# Editing a minibinder against the universal stress protein UspA

The starting design is a 72-residue minibinder that lays one of its strands alongside a strand of UspA, a universal stress protein from Pseudonocardiaceae. The structures and binding effects described here all come from prediction, not measurement.

Target sequence: MDETIVVGVDGSPVSRTALHWAVEEAKLRGCAVEAVLAWHVDYAMVIGPMSATIAAGMDRDKLREDHRRLLEDMAAEAGPEVRAVLAEGDARDVLAKASEHATLLVVGSRGAGPVREVLLGSVSSYCVHHASCPVVVVRDPKPEHVEPKPVITPGPLL

Starting binder: GTIRIYSSDRPGIPILDAPYDEREESLLVIIMSYRDKNHYIELLDKNGRLVKRVPVYAKKDELNEFWVEVNQ

Binder L28, I30 and M32 form backbone hydrogen bonds with target I47, M45 and Y43, respectively. Binder I3, I5, L16 and L27 cover target A44 and V46. At one end, binder E24 hydrogen-bonds to target M50 and S51; at the other, binder K37 and H39 engage target D42.

Every edit is to the binder, and each variant is built from and compared with the incumbent, the best design so far.

## L28Y/I31T

Binder L28 pairs with and rests against target I47, while I31 grazes target Y43. How do two more polar side chains fare on this strand?

Result: The variant ranks far worse in the prediction, with no reliable pose. Tyrosine may crowd the pairing, or threonine may weaken the binder's own packing.

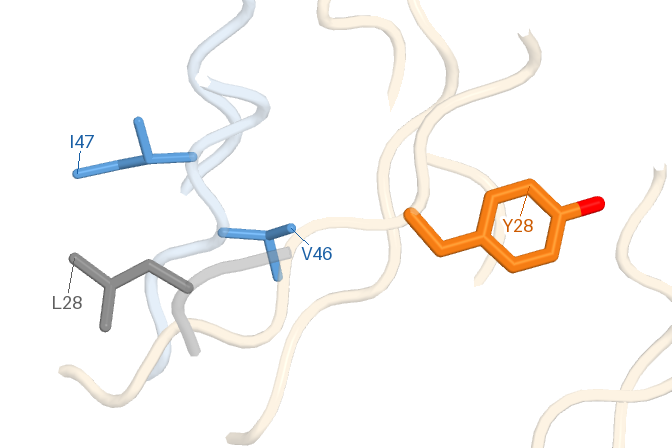
L28Y overlaid on the earlier pose near target V46 and I47, with the old side chain gray, the new one orange and target residues blue. Here and below, any dashes link polar atoms that lie close in one sampled model; the description keeps to bonds found in a majority of the models.

## D9N/R23K

Binder D9 has no lasting contact, and R23 only brushes target M50. Can conservative edits at the margins matter?

Result: Binding is predicted to improve, making this the incumbent. N9 grazes target A112 and K23 still brushes M50. Elsewhere, binder R10 gains a hydrogen bond to the target A38 backbone and E25 meets target M50, though L16 loses target A55. The benefit may therefore be indirect.

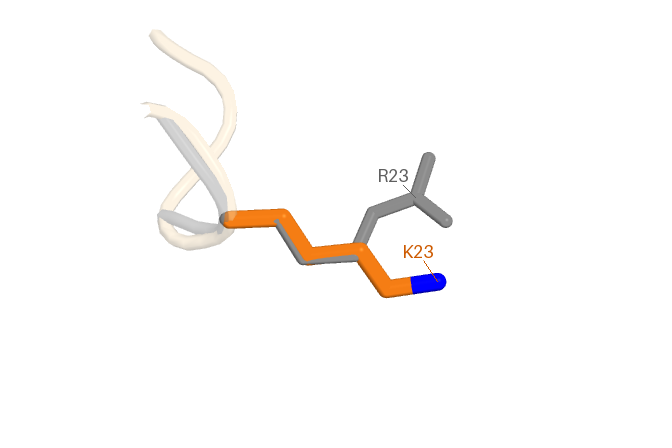
R23K, with the old binder overlaid on the new pose and no target residue close enough to draw.

## L16Y/R35K

Binder L16 lies across target A44, M45, V46, A56 and G57. R35 forms a salt bridge with target D90 but sits near the like-charged target R92. What do a ring and a shorter cation do?

Result: This pair comes out behind in the prediction. Y16 loses target A56 and G57, and K35 makes no stable contact. Either loss could be responsible.

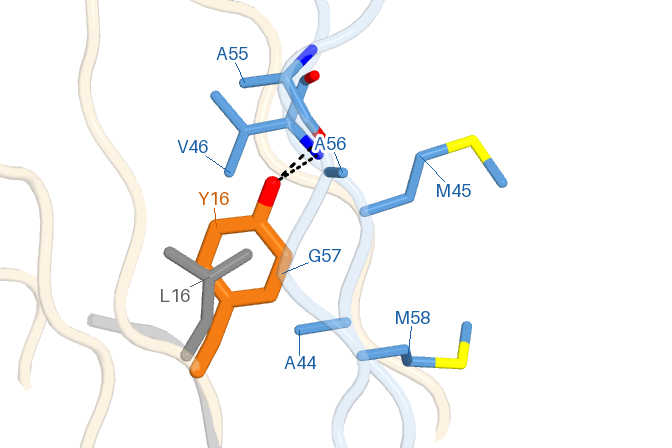
L16Y among target A44, M45, V46, A56 and G57.

## H39F

Binder H39 hydrogen-bonds to target D42. What happens when its ring can no longer do so?

Result: H39F ranks higher in the prediction and is carried forward. F39 packs against target D42, while binder S33 gains a hydrogen bond to that aspartate and K37 gains one to target H40. Phenylalanine plausibly supplies shape while its neighbours take over the polar work.

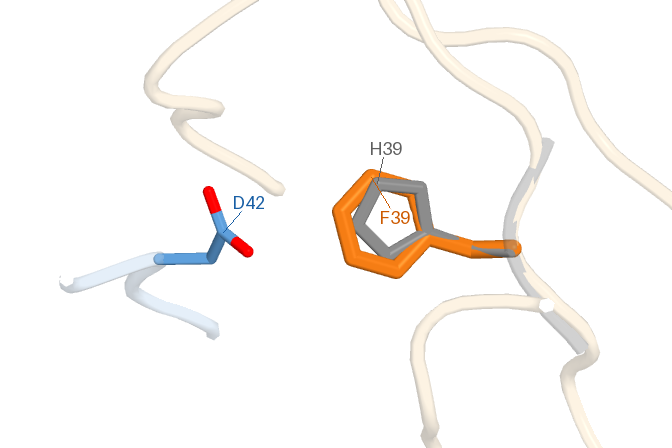
H39F beside target D42.

## I5A

In the incumbent, binder I5 makes only glancing contact with target A44 and V46. What does trimming it to alanine do?

Result: The edit is predicted to impair binding severely, and no dependable pose emerges. Such light contacts do not explain this; isoleucine may support the binder's fold or the nonpolar layer beneath the interface.

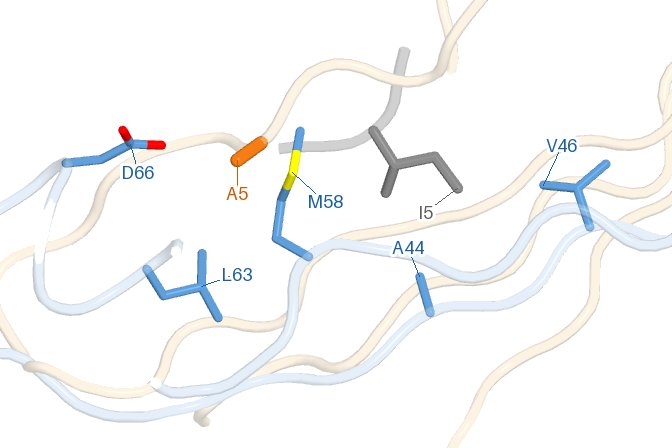
I5A overlaid on the earlier pose near target A44, V46, M58 and L63.

## S8F

Binder S8 sits in a loop, just reaching target A112. Does a large aromatic make a difference here?

Result: The predicted ranking is essentially unchanged, and the incumbent stays. F8 finds no steady partner, suggesting an exposed position, and binder K37 loses its hydrogen bond to target H40.

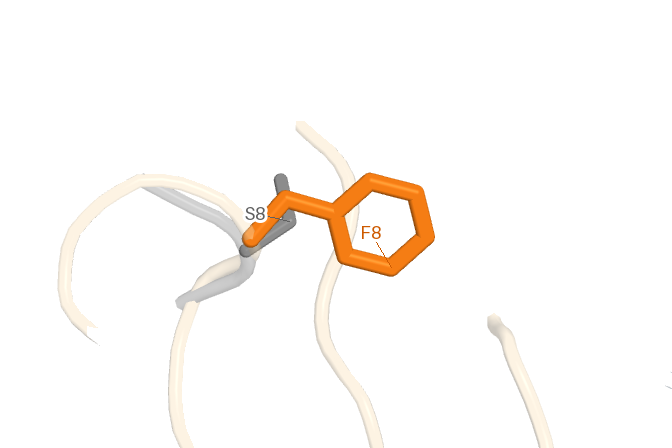
S8F, with the old binder overlaid on the new pose and no target residue within drawing range.

## N9S/L27M/S33D

Binder N9 skims target A112, L27 presses on target V46, and S33 hydrogen-bonds to target D42. How does the interface take these three edits?

Result: The variant falls far behind in the prediction and cannot be placed with confidence. D33 would put a negative charge beside target D42, a plausible cause, though the other edits may contribute.

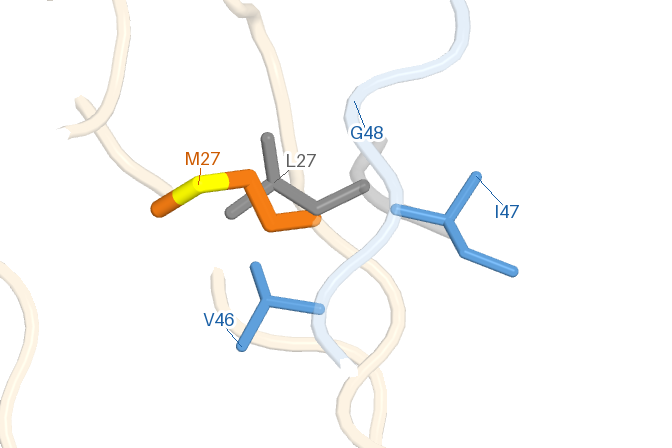
L27M near target V46, I47 and G48.

## R10E/L16E/E24I

Binder R10 bonds to the target A38 backbone and leans on H67. L16 covers the nonpolar patch around target V46, and E24 hydrogen-bonds to target M50 and S51. What follows from changing all three charges?

Result: The prediction ranks it far lower, without a trustworthy pose. Glutamate suits a nonpolar patch poorly, and isoleucine has no side-chain hydrogen bonds to offer, so several causes are possible.

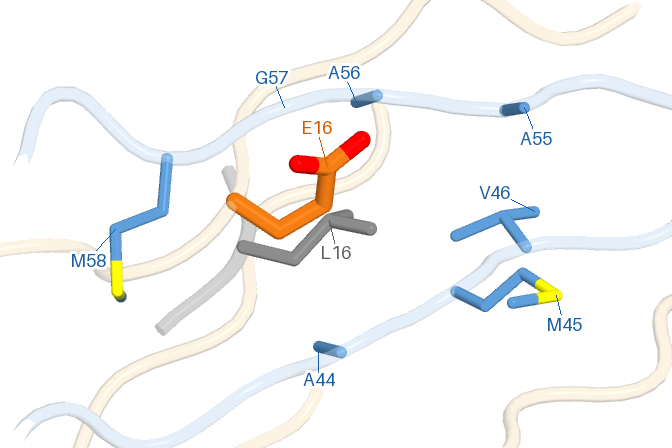
L16E beside target A44, M45, V46, A56 and G57.

## R10N/P14D/S33D

Binder R10 holds target A38 and H67, P14 grazes target M58 and L63, and S33 bonds to target D42. How do an amide and two aspartates compare?

Result: Predicted binding is greatly impaired, and the pose is unresolved. Lost arginine reach, a loop freed of its proline, or repulsion from target D42 could each contribute.

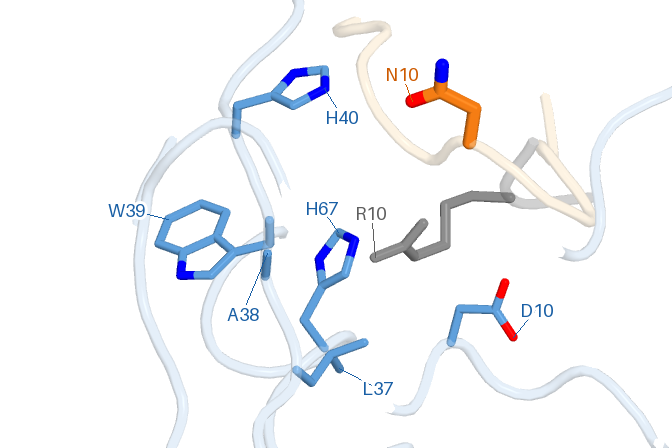
R10N overlaid on the earlier pose near target D10, A38, H40 and H67.

## S8F/L28A/K37R

Binder S8 skims target A112, and L28 pairs with and packs against target I47. K37 contacts target H40 and forms a salt bridge with D42. What does redistributing bulk achieve?

Result: The combination ranks worse in the prediction. F8 now reaches target P114 and I152, but A28 keeps only its backbone bond, and R37 keeps the salt bridge while losing H40. Since S8F alone was neutral, the other two edits are the likelier causes.

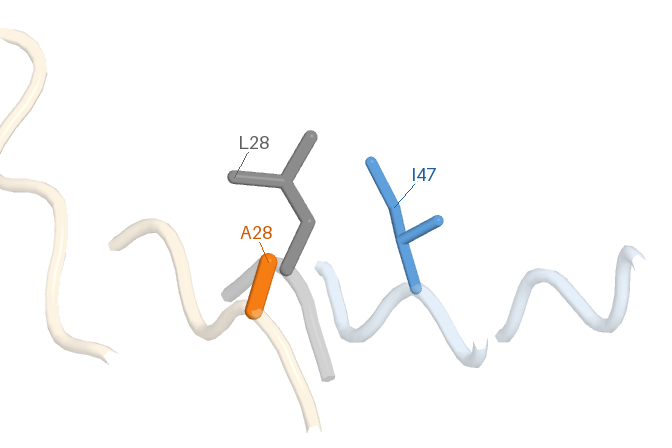
L28A beside target I47.

## E24Y/S33T

Binder E24 nestles against target G48 and M50, hydrogen-bonding to M50 and S51. S33 bonds to target D42. Can tyrosine and threonine fill these roles?

Result: They come out behind in the prediction. T33 keeps its bond, but Y24 trades glutamate's hydrogen bonds for packing on target P49 and I54. Binder I15 also loses a backbone bond to target M58. The target loop probably prefers a carboxylate partner.

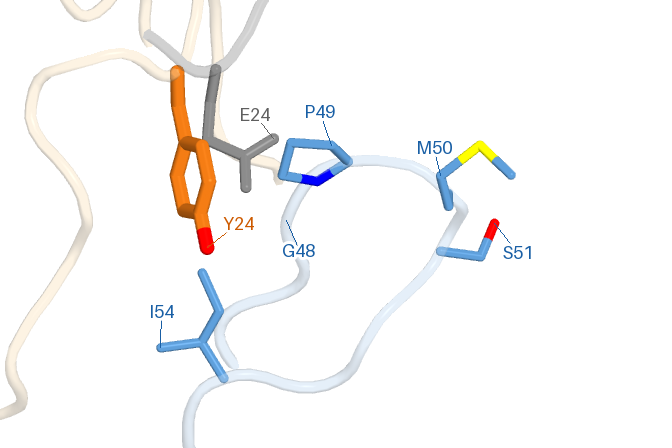
E24Y beside target G48, P49, M50, S51 and I54.

## R10E

Binder R10 bonds to the target A38 backbone and rests on H67. What does reversing this charge do on its own?

Result: A large loss of binding is predicted. E10 packs on and hydrogen-bonds to target H67, but the A38 bond disappears, as does binder I15's bond to target M58. Arginine's long hydrogen-bond donor seems important, consistent with both earlier variants that replaced it.

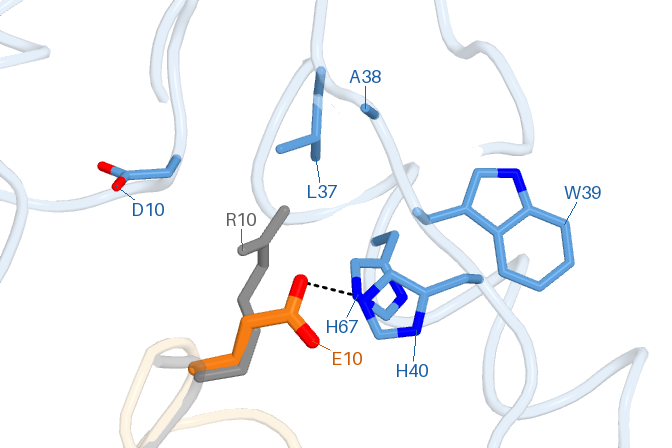
R10E near target D10, A38, H40 and H67.

## L16V

Binder L16 spans target A44 to V46, along with A56 and G57. How does a shorter hydrophobic residue do?

Result: Valine ranks lower in the prediction. It retains only target A44, apparently lacking the reach to bridge the patch. Given that tyrosine also lost contacts here, shape seems to matter along with hydrophobicity.

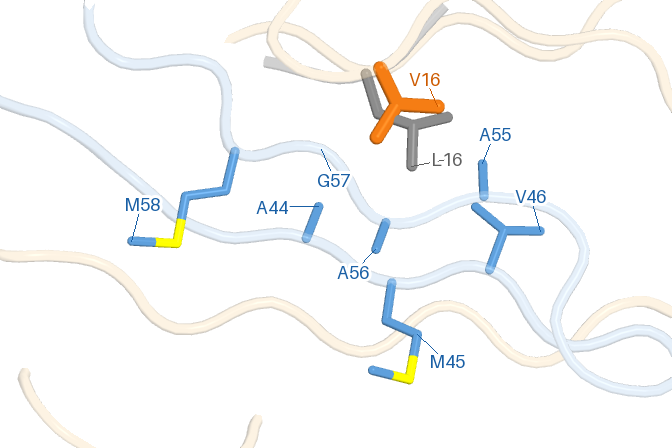
L16V facing target A44, M45, V46, A56 and G57.

## N9D/I30F/R35Y

Binder N9 grazes target A112, I30 pairs with the target M45 backbone, and R35 lies between target D90 and R92. What comes of restoring the aspartate and adding two aromatics?

Result: The variant comes out ahead in the prediction and becomes the incumbent. F30 keeps the backbone bond and adds packing on target I47. Y35 lies against target H40 and D90, and D9 brushes H40, while binder S33 loses its bond to target D42. Added packing and relief of repulsion from R92 may both help, but no edit is isolated.

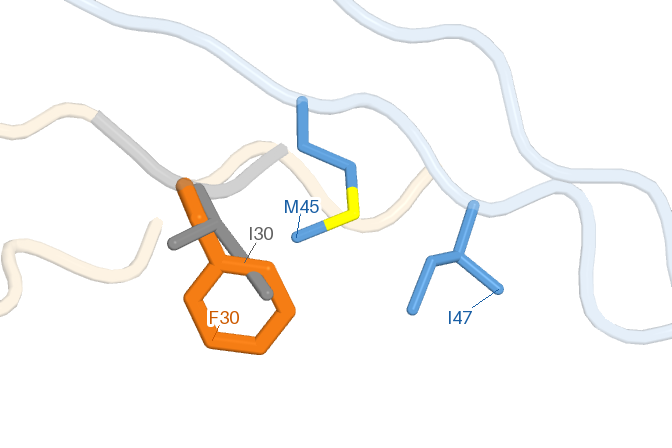
I30F beside target M45 and I47.

## R4A/I5D

Binder R4 has no persistent target contact, and I5 lightly touches target A44 and V46. What if this strand turns more acidic?

Result: It ranks much worse in the prediction, with no credible pose. Together with I5A, this suggests that position 5 needs hydrophobic bulk, although R4A may add to the loss.

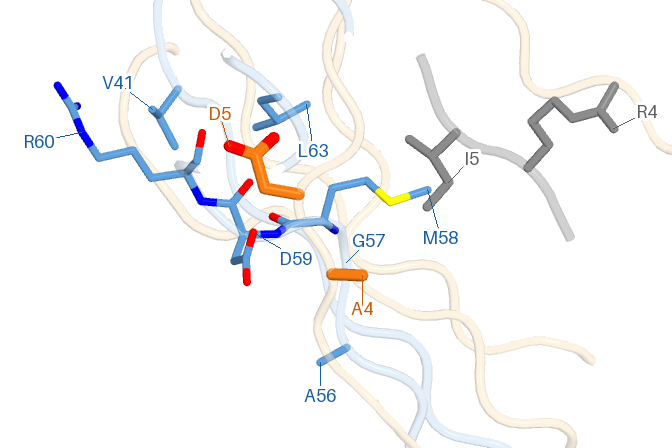
I5D and R4A overlaid on the earlier pose near target V41, M58, D59, R60 and L63.

## I13E/L27V/Y34H

Binder I13 rests on target helix residues D66, H67 and L70, and L27 on target V46. Y34 covers target H40, G89 and D90 and makes a backbone hydrogen bond to D42. How do an acid and two smaller residues fare?

Result: The prediction puts this variant far behind. The pose shifts, E13 and H34 lose steady contact, and V27 only skims target V46 and I47. Weakening three packing sites at once probably unseats the binder.

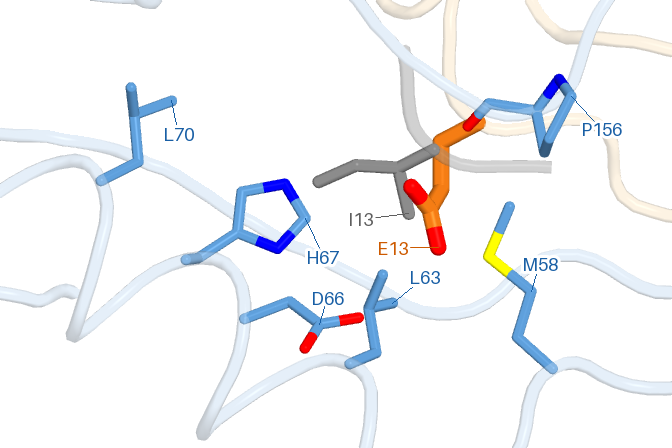
I13E near target L63, D66, H67 and L70.

## D21M/S26A/R53S

Binder D21 grazes target S51, S26 grazes target P49, and R53 has no regular partner. What does removing two charges and a hydroxyl do?

Result: Predicted binding holds about level, so the incumbent remains. M21 and binder K23 now pack on target S51, while A26 and S53 engage no more than their predecessors. These peripheral contacts seem to count for little.

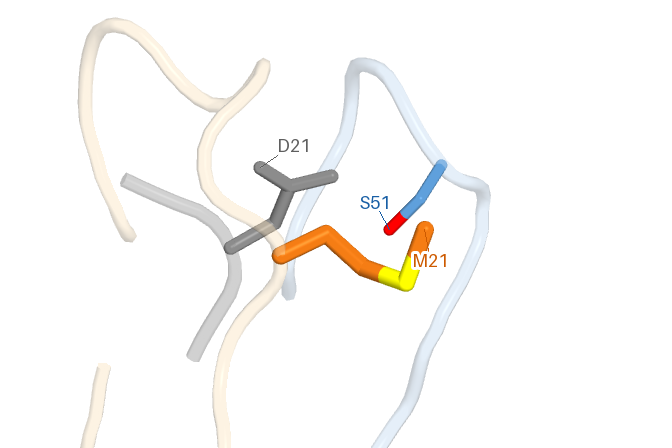
D21M beside target S51.

## P11E/Y34W

Binder P11 makes no lasting contact, whereas Y34 lies over target H40, G89 and D90. What do a loop acid and a larger ring bring?

Result: The variant roughly ties with the incumbent in the prediction and is not kept. E11 stays unengaged, and W34 preserves tyrosine's contacts, including the backbone bond to target D42. This surface appears to accept either large aromatic.

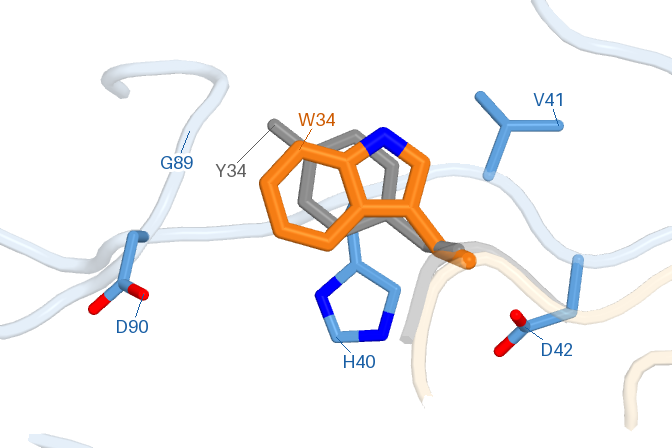
Y34W beside target H40, D42, G89 and D90.

## Y6I/L16M/K37G

Binder Y6 has no steady partner, L16 fills the patch around target V46, and K37 bonds to target H40 and D42. How does this combination compare?

Result: Binding is predicted to be strongly impaired, and no convincing pose forms. Glycine removes the salt bridge and may loosen its strand, but methionine's fit or the loss of Y6 could also matter.

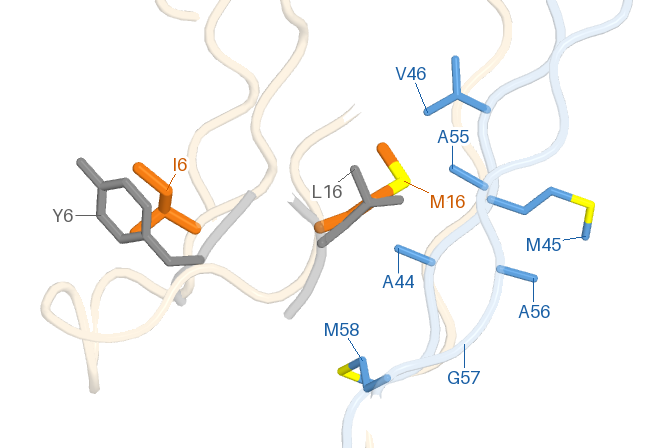
L16M and Y6I, with target A44, M45, V46, A56 and G57.

## What the target wants

The best design carries R23K/I30F/R35Y/H39F, with position 9 back at aspartate. It ranks far higher than the start in the prediction, and its modelled interface is confident.

Final binder: GTIRIYSSDRPGIPILDAPYDEKEESLLVFIMSYYDKNFYIELLDKNGRLVKRVPVYAKKDELNEFWVEVNQ

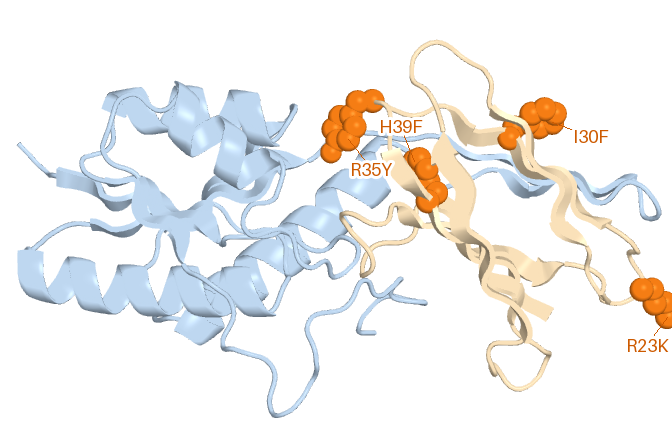
The final complex, with the target pale blue, the binder pale orange and side chains that differ from the start as orange spheres.

The predictions favor a binder that pairs through positions 28, 30 and 32 with the target strand from Y43 to I47, then covers it with nonpolar side chains: leucine at binder 16, 27 and 28, and phenylalanine at 30. Binder I5 appears necessary despite little direct contact, and I13 packs against the target helix.

Around this core, they favor binder R10 for the target A38 backbone, E24 for target M50 and S51, and K37 with F39 at target D42. Large aromatics at binder 34 and 35 suit target H40 and D90.

The predictions argue against shrinking binder I5 or L16 and against reversing the charge of R10. Less certainly, because these edits came in combinations, they disfavor acids at binder 5, 13, 16 or 33 and the loss of E24 or K37.